# Side-chain swaps in a minibinder against RimI

The target was the ribosomal protein S18 acetylase RimI from the Telluria group.

Target sequence: MIHIATAQDITALLSIENASFAGDRISRRSFRHLLGHGNTLTLLDARVGAPRGYLMLLFRANSSVARLYTIATHPDFLGRGVAAALLRRAELAARERGCDRLRLEIRHDNQASLGLFHSRDYRIFGQYADYYEDGMHAHRLEKPLAGAR

Starting binder sequence: QKKKSERLASPPFETDLGAFLSWLNELLGDDYDDDSEESDRTWEQHFEAYLELAAEGNIESFEDLKERITKKVEEAN

Backbone model:
């Protein structure tokens, strides 16, 4: 079941983060701030005591563009459609919030991510040069949400 | 051959996210598990600047991002 995460969910979010990444993890302090911030929305897929994955959207005042900040699937639940379900729910939530598109950045060399978002009708519209510490460029992807025009 | 954990839809901010949050934790003082009002304001100011710059685009590097965040926060104070 996917729900909007609150401070009560920080341990579940850390469980996913700690299981998924060796470094550059979002800390408890950062989750506390992010979950309490009005310009973020975190969706958590948790079944009876089992956190499966989460994502976080960023919003900005006076903008109709939502940004996907992170999406992660707990390793024990890979290959079960967790990321796709979270993303579909995020697109709905962003539209309900008045956004008309969802944007994100992906490393140029991340083939798996490119495949996932392409299959969900996201399209590359630009790039950032030297975005990552190792000098890798980022693709910029977007998907219209409202179907306007 | 899928013994390693696979981040199915990992946005490219992973290195920059870690670096940005680590940089911000350094600014707040990692030696303090500090929930002070000043610490909260600093976090909010930098995060709001980050949000604005990410929406504008044209970020050339993580160092460029840090410089522009710092400038925005200093101009607001």

All binder–target complexes were modeled, and the binding outcomes drawn from them are predictions, not measurements.

## Step 1: A9->L, F13->P and E14->G

This variant may well bind more tightly than the starting design, according to the prediction, and it became the template, the best design so far and the base for further swaps. The start had no reliable placement on the target. Now, in the binder's N-terminal loop, L9 packed on target L68 through I71, L104 and F117, P13 lay against target Y131 and Y132, and the G14 backbone hydrogen-bonded to target Y131. No single swap could be credited.

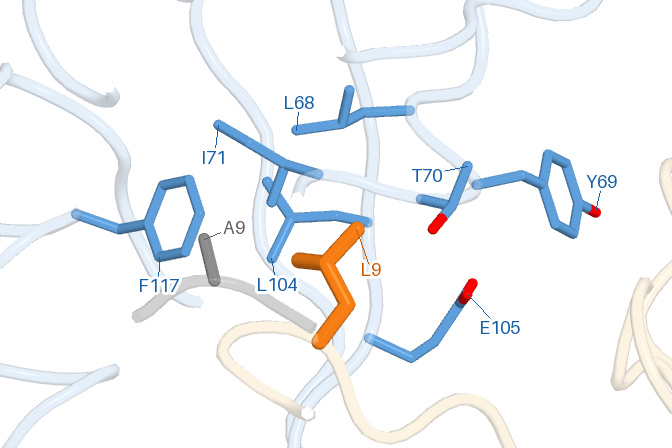
A9->L, with the old binder overlaid on the new pose, the old side chain in gray, the new in orange, and target residues including L68, I71, L104 and F117 in blue. Only one of the repeated predictions is pictured each time, with dashes for its possible hydrogen bonds; some don't hold up in repeat predictions, and the text doesn't count them.

## Step 2: L9->A and N25->D

Relative to the template, this pair was predicted to bind better, and both swaps were kept. A9 gave up the leucine's contacts but formed a backbone-to-backbone hydrogen bond with target E105, while binder L8 took over packing on target L68. In the binder's first helix, D25 retained the hydrogen bond to target S27 and traded the one to target S30 for a salt bridge with target R29. The charge pair, the rearranged loop or both may have helped.

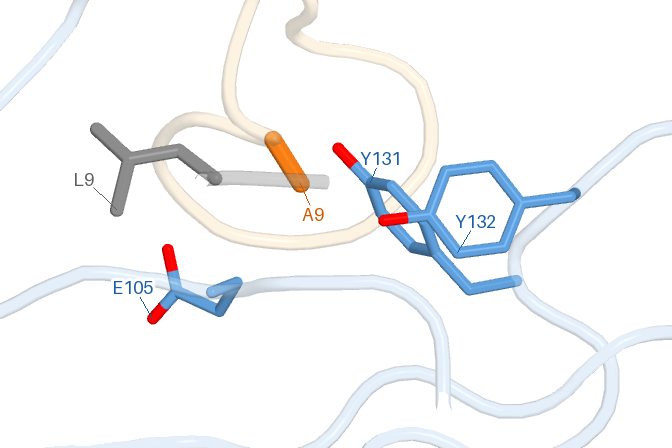
L9->A beside target E105, Y131 and Y132, with the old binder overlaid on the new pose.

## Step 3: E6->T, W43->N and E52->D

According to the structural model, these swaps greatly decreased binding. The binder could no longer be placed reliably. E6 and E52 had only grazed the target, whereas W43, in the second helix, had packed on target S30, H33 and L34. Losing that large ring was the likeliest cause, although it was not tested alone.

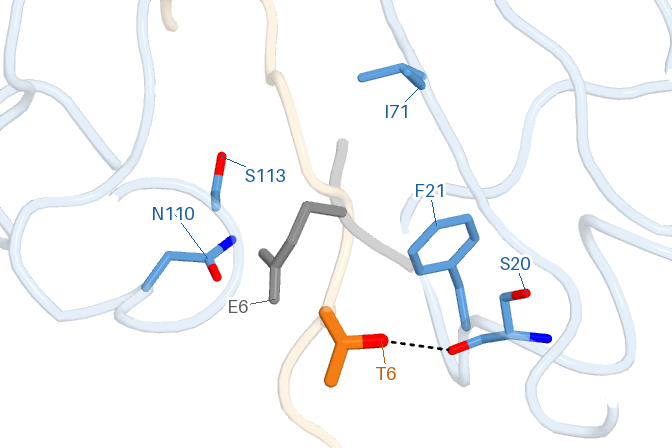
E6->T near target S20, F21, I71, N110 and S113.

## Step 4: T15->V

Taken alone, T15->V may well bind less tightly than the template, by prediction. In the binder's loop, T15 had made no lasting contact, and V15 gained a backbone hydrogen bond to target Y131. However, binder S5 lost its packing on target S20 and F21, as did binder A9 on target E105, which perhaps outweighed the gain.

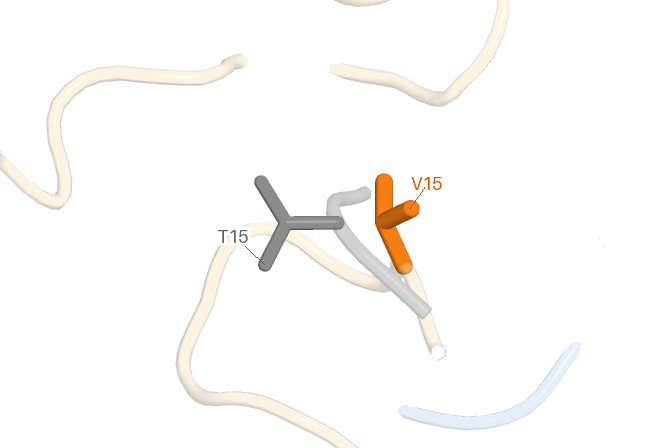
T15->V, with no target residue close enough to be drawn.

## Step 5: G18->P and D30->Y

Relative to the template, this pair was predicted to bind worse. The backbone of binder G18 had hydrogen-bonded to target Y69, but P18 only brushed target D24, and binder L17 came off target L58. Proline lacks an amide hydrogen and restricts the backbone, which may not have suited this part of the first helix. Binder position 30 had no stable contact either way.

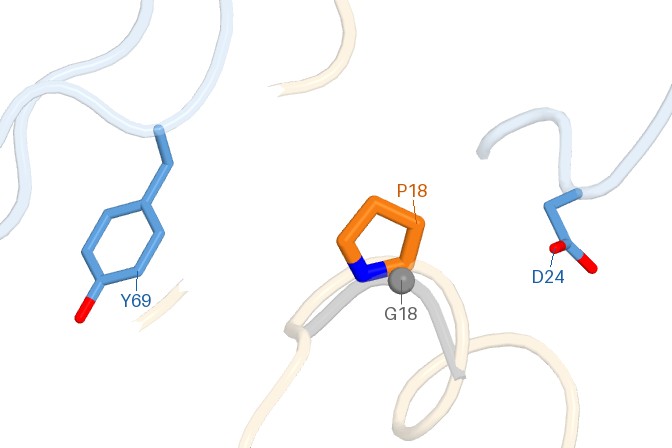
G18->P near target D24 and Y69.

## Step 6: Q1->T and S22->F

In the structural model, these swaps left binding about the same, and the template stood. Binder position 1 lost a marginal contact with target A112, and F22 lost the serine's hydrogen bond to target D24. The backbone bond between binder A9 and target E105 also lapsed, while binder L8 moved from target I71 to Y69. Neither hydrogen bond therefore appeared essential.

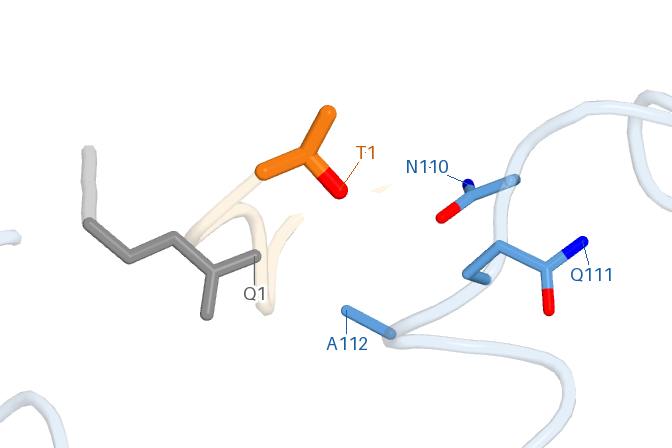
Q1->T near target N110, Q111 and A112, with the old binder overlaid on the new pose.

## Step 7: L21->H and L24->V

As modeled, this variant may well bind less tightly than the template. Binder L21 had touched the target only lightly, whereas H21 hydrogen-bonded to target S30 and Y69. Binder position 24 stayed without steady contact. The pose shifted, and binder S5, R7 and L8 lost packing on target F21, Y69 and L68, respectively. The new bonds may not have repaid those losses or the cost of placing a polar ring against target L34.

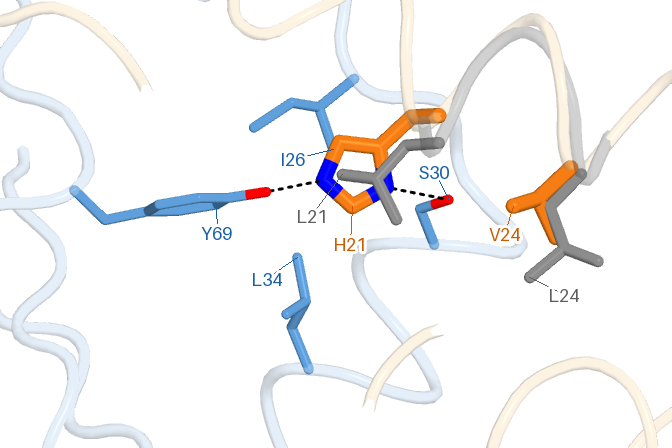
L21->H and L24->V with target I26, S30, L34 and Y69.

## Step 8: P11->G

Relative to the template, P11->G was predicted to bind better, and it was carried forward. G11 lost the proline's packing on target R67 but kept the backbone hydrogen bond to target Y131. Binder L8 moved from target I71 to Y69, though that had also happened in step 6 without benefit. The contacts did not clearly explain the gain; glycine's flexibility may have let the loop settle with less strain.

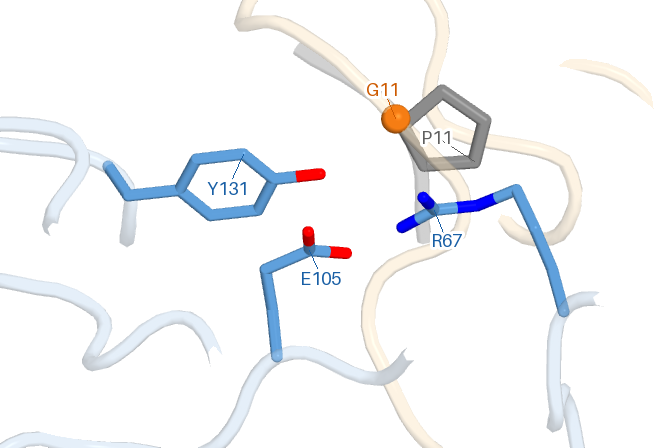
P11->G near target R67, E105 and Y131.

## Step 9: L8->W, A9->R and A54->Q

According to the structural model, these swaps decreased binding. W8 kept the leucine's packing on target L68 and L104 and reached target I71 and F117. R9 left the alanine's site on target E105 and Y131 for a salt bridge with target E17, while binder position 54 remained peripheral. The pose shifted and binder S5 lost its contacts with target S20, F21 and A72, suggesting that the bulkier loop fitted only by rearranging.

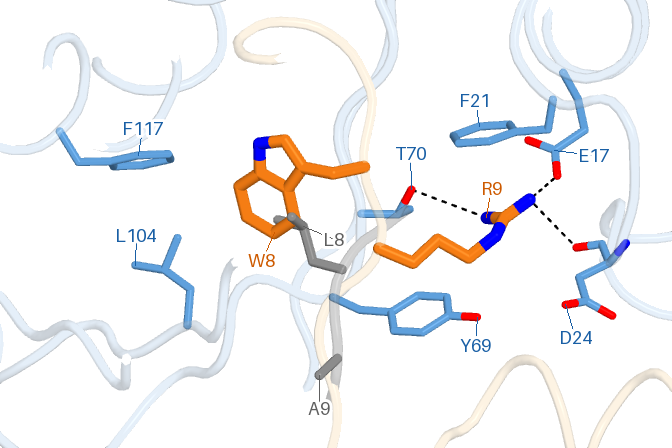
L8->W and A9->R among target E17, F21, Y69, L104 and F117, with the old binder overlaid on the new pose.

## Step 10: E6->N, D40->N and A54->V

This variant may well bind as tightly as the template, by prediction, and it was not adopted. N6 lost the hydrogen bonds that E6 had made to target I71 and N110. N40 replaced a salt bridge to target R32 with a hydrogen bond and still held target H33, while V54, like alanine, only skimmed target R60. New packing by binder K4 and L8 may have offset the losses.

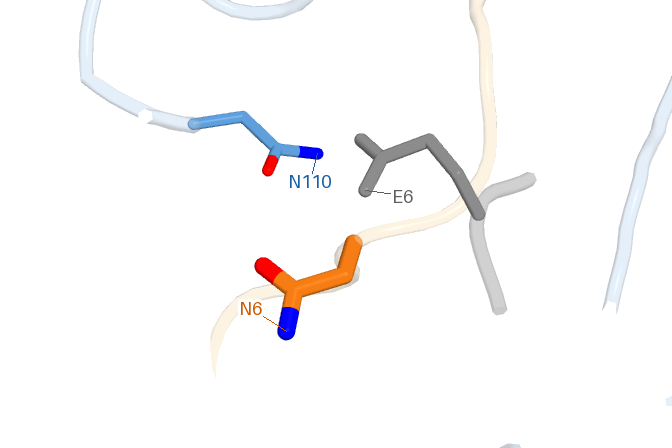
E6->N beside target N110, with the old binder overlaid on the new pose.

## Step 11: S5->N and D40->N

Relative to the template, this pair was expected to bind about the same, and neither swap was kept. N5 reproduced the serine's hydrogen bonds to target S20 and the target T73 backbone. N40 again hydrogen-bonded to target R32 and packed on target H33. Together with step 10, this suggested that a neutral polar group could replace the charge at binder position 40.

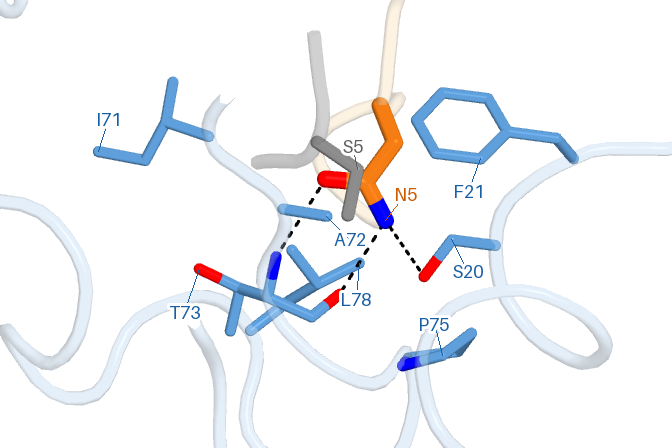
S5->N among target residues including S20, F21, A72 and T73.

## Step 12: P13->F, D25->N and Y50->W

In the structural model, these swaps sharply decreased binding. P13 had rested on target Y128 and Y131, whereas F13 lay against target R60 and R67. N25 lost both the salt bridge to target R29 and the hydrogen bond to target S27, and binder position 50 remained marginal. Either of the first two swaps could plausibly have driven the drop.

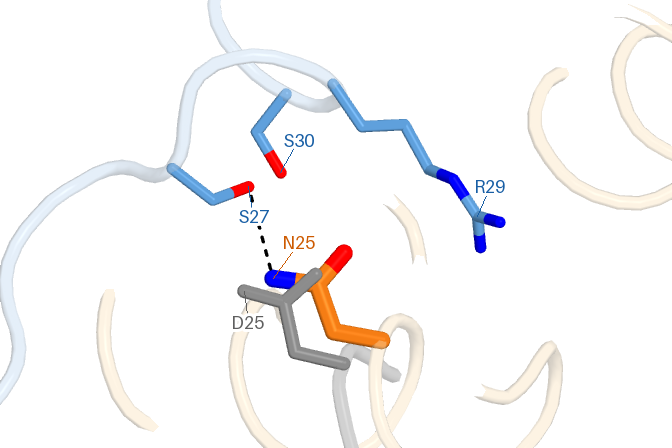
D25->N near target S27, R29 and S30.

## Step 13: E48->N, Y50->E and A54->G

As modeled, this variant may well bind far less tightly than the template. Direct contacts explained little: N48 kept the hydrogen bond to target H37, and binder positions 50 and 54 hardly met the target before or after. The pose shifted, however, separating binder R7 from target Y54 and Y69. Asparagine and glycine are poor helix formers and Y50 may have supported the fold, so the second helix was possibly destabilized.

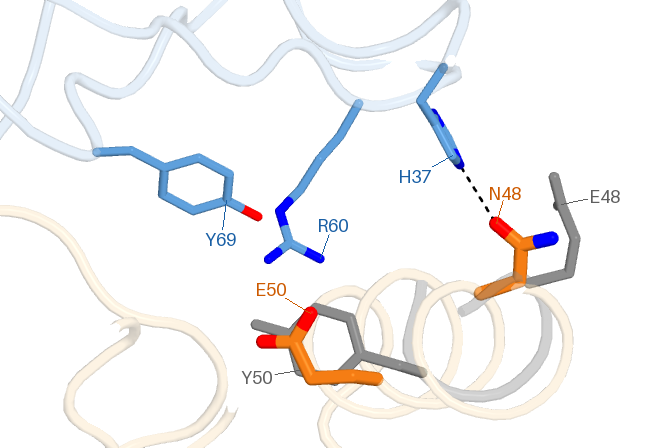
E48->N and Y50->E with target H37, R60 and Y69.

## Step 14: R7->H and W43->H

Relative to the template, this pair was predicted to bind far worse. R7 had formed a salt bridge with target E17 and hydrogen bonds to target Y54 and T70. H7 stayed in that site, but lost those hydrogen bonds and reduced the salt bridge to a hydrogen bond. H43 gained a hydrogen bond to target S30 but lost the tryptophan's packing on target L34. Histidine seemed to supply neither arginine's reach and charge nor tryptophan's broad nonpolar face, though the effects were not separated.

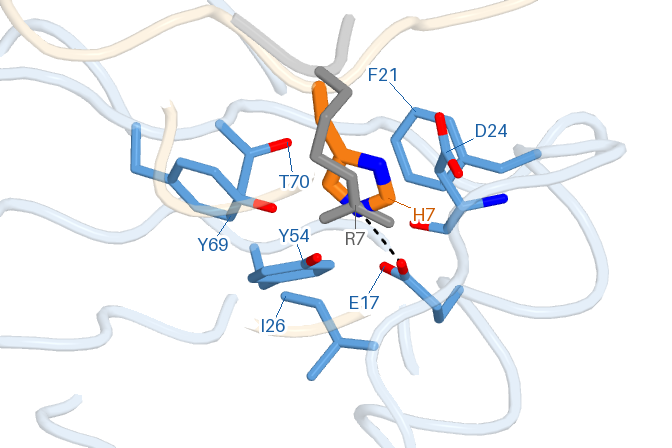
R7->H among target residues including E17, F21, Y54 and T70.

## Step 15: D25->I

According to the structural model, D25->I greatly decreased binding. Isoleucine could form neither the hydrogen bond to target S27 nor the salt bridge to target R29, and binder L28 also lost its packing on that arginine. As a lone swap, this gave the clearest sign that this polar, positively charged patch favored aspartate.

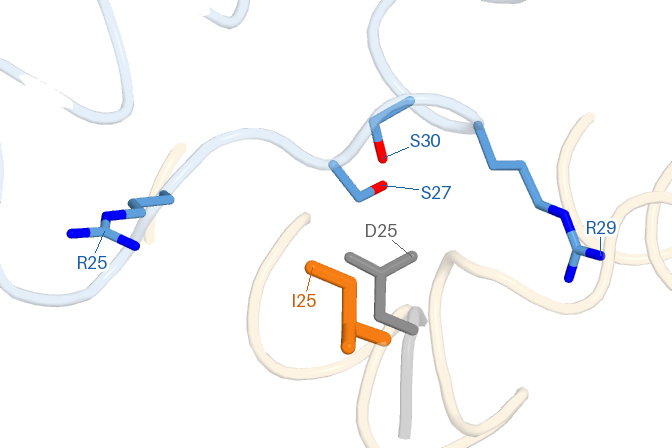
D25->I near target R25, S27, R29 and S30.

## Step 16: L28->K and A55->D

By prediction, this variant may well bind less tightly than the template. D55 turned alanine's glancing contact with target R60 into a salt bridge, but K28 lost the leucine's packing on target R29. Placing a positive charge near R29 may have cost more than the new bridge returned.

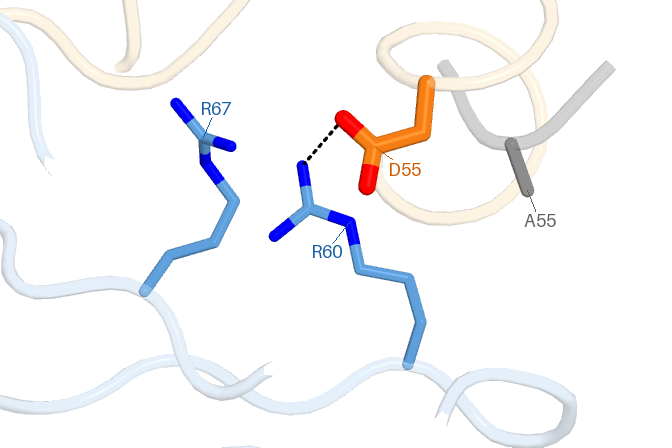
A55->D near target R60 and R67.

## Step 17: R7->I, D25->T and L28->D

Relative to the template, this set was expected to bind worse. Of the arginine's contacts, I7 retained only packing on target F21, and the pose shifted. T25 lost the bonds to target S27 and R29, while D28 replaced leucine's packing on target R29 with a salt bridge. That substitute bridge may explain why the drop was smaller than in the other steps that removed D25.

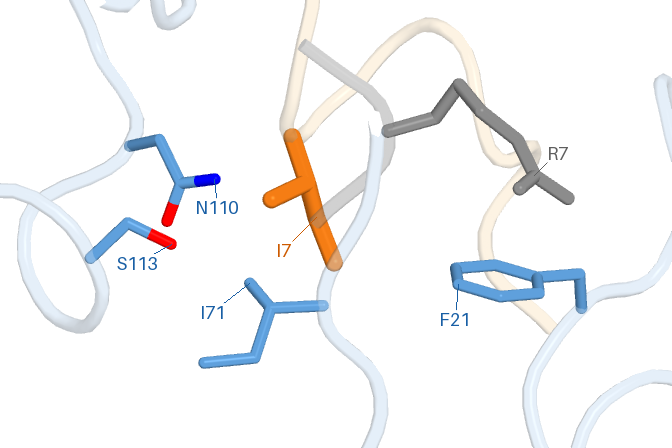
R7->I near target F21, I71, N110 and S113, with the old binder overlaid on the new pose.

## Step 18: G14->E and S39->T

According to the structural model, these swaps increased binding, and both were kept. Binder position 14 had no lasting contact before or after, and position 39 only grazed target R29, so neither explained the gain directly. Elsewhere, binder D16 gained a hydrogen bond to target Y131, and binder E6 and L21 packed on target R107 and Y69, respectively, while binder S5 lost contacts. The benefit may have come from a subtle change in binder conformation.

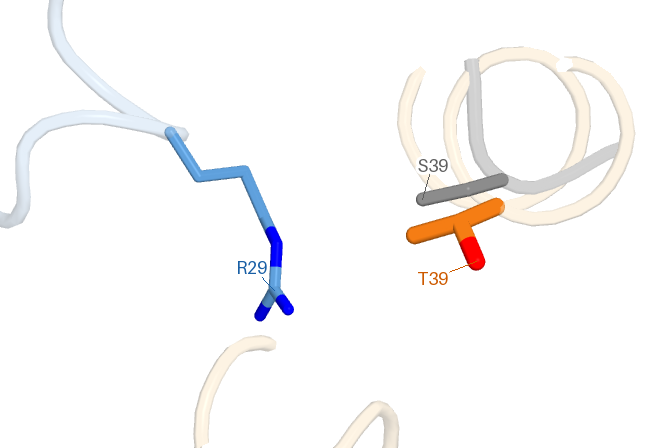
S39->T beside target R29.

## The combined swaps: P11->G, F13->P, N25->D and S39->T

The step 18 variant ranked best overall. It was predicted to bind far better than the start, with a confidently modeled interface. Binder positions 9 and 14 had returned to their starting residues.

Final binder sequence: QKKKSERLASGPPETDLGAFLSWLDELLGDDYDDDSEETDRTWEQHFEAYLELAAEGNIESFEDLKERITKKVEEAN

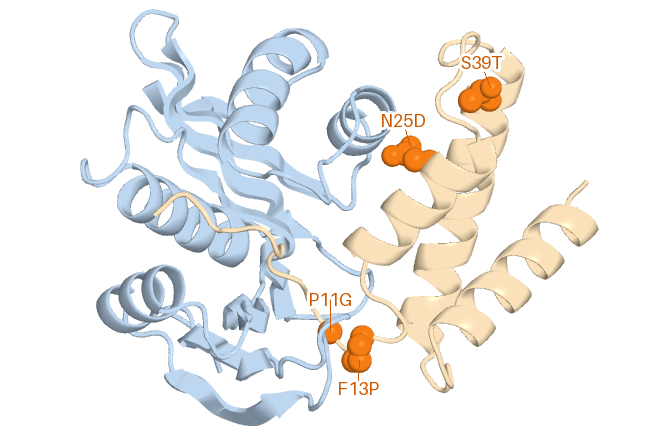
The whole final complex, with the target in pale blue, the binder in pale orange, and side chains that differ from the start as orange spheres.

## What the predictions favored

In the binder's N-terminal loop, the predictions favored a long, positive side chain at position 7, pairing with target E17 and packing on target F21 and I26. Leucine at 8 suited the nonpolar patch of target L68, L104 and I106. Small residues at 9 and 11 accompanied backbone hydrogen bonds to target E105 and Y131, and prolines at 12 and 13 lay on target Y128.

In the first helix, the best-supported preference was aspartate at 25, facing target S27 and R29. It was accompanied by leucines at 17 and 21 on target Y69 and at 28 on target R29. In the second helix, the favored design placed aromatic W43 and F47 over target H33, L34 and H37, with polar residues at 40, 44 and 48 bonding to target R32, H33 and H37. The charge at 40 appeared dispensable.

The predictions disfavored replacing binder D25 and placing valine at 15. On the less direct evidence of combined swaps, they also disfavored shrinking R7 or W43, enlarging positions 8 and 9 together, and introducing proline at 18, histidine at 21, lysine at 28 or poor helix formers in the second helix. New hydrogen bonds or salt bridges often failed to improve predicted binding when established contacts were lost with them.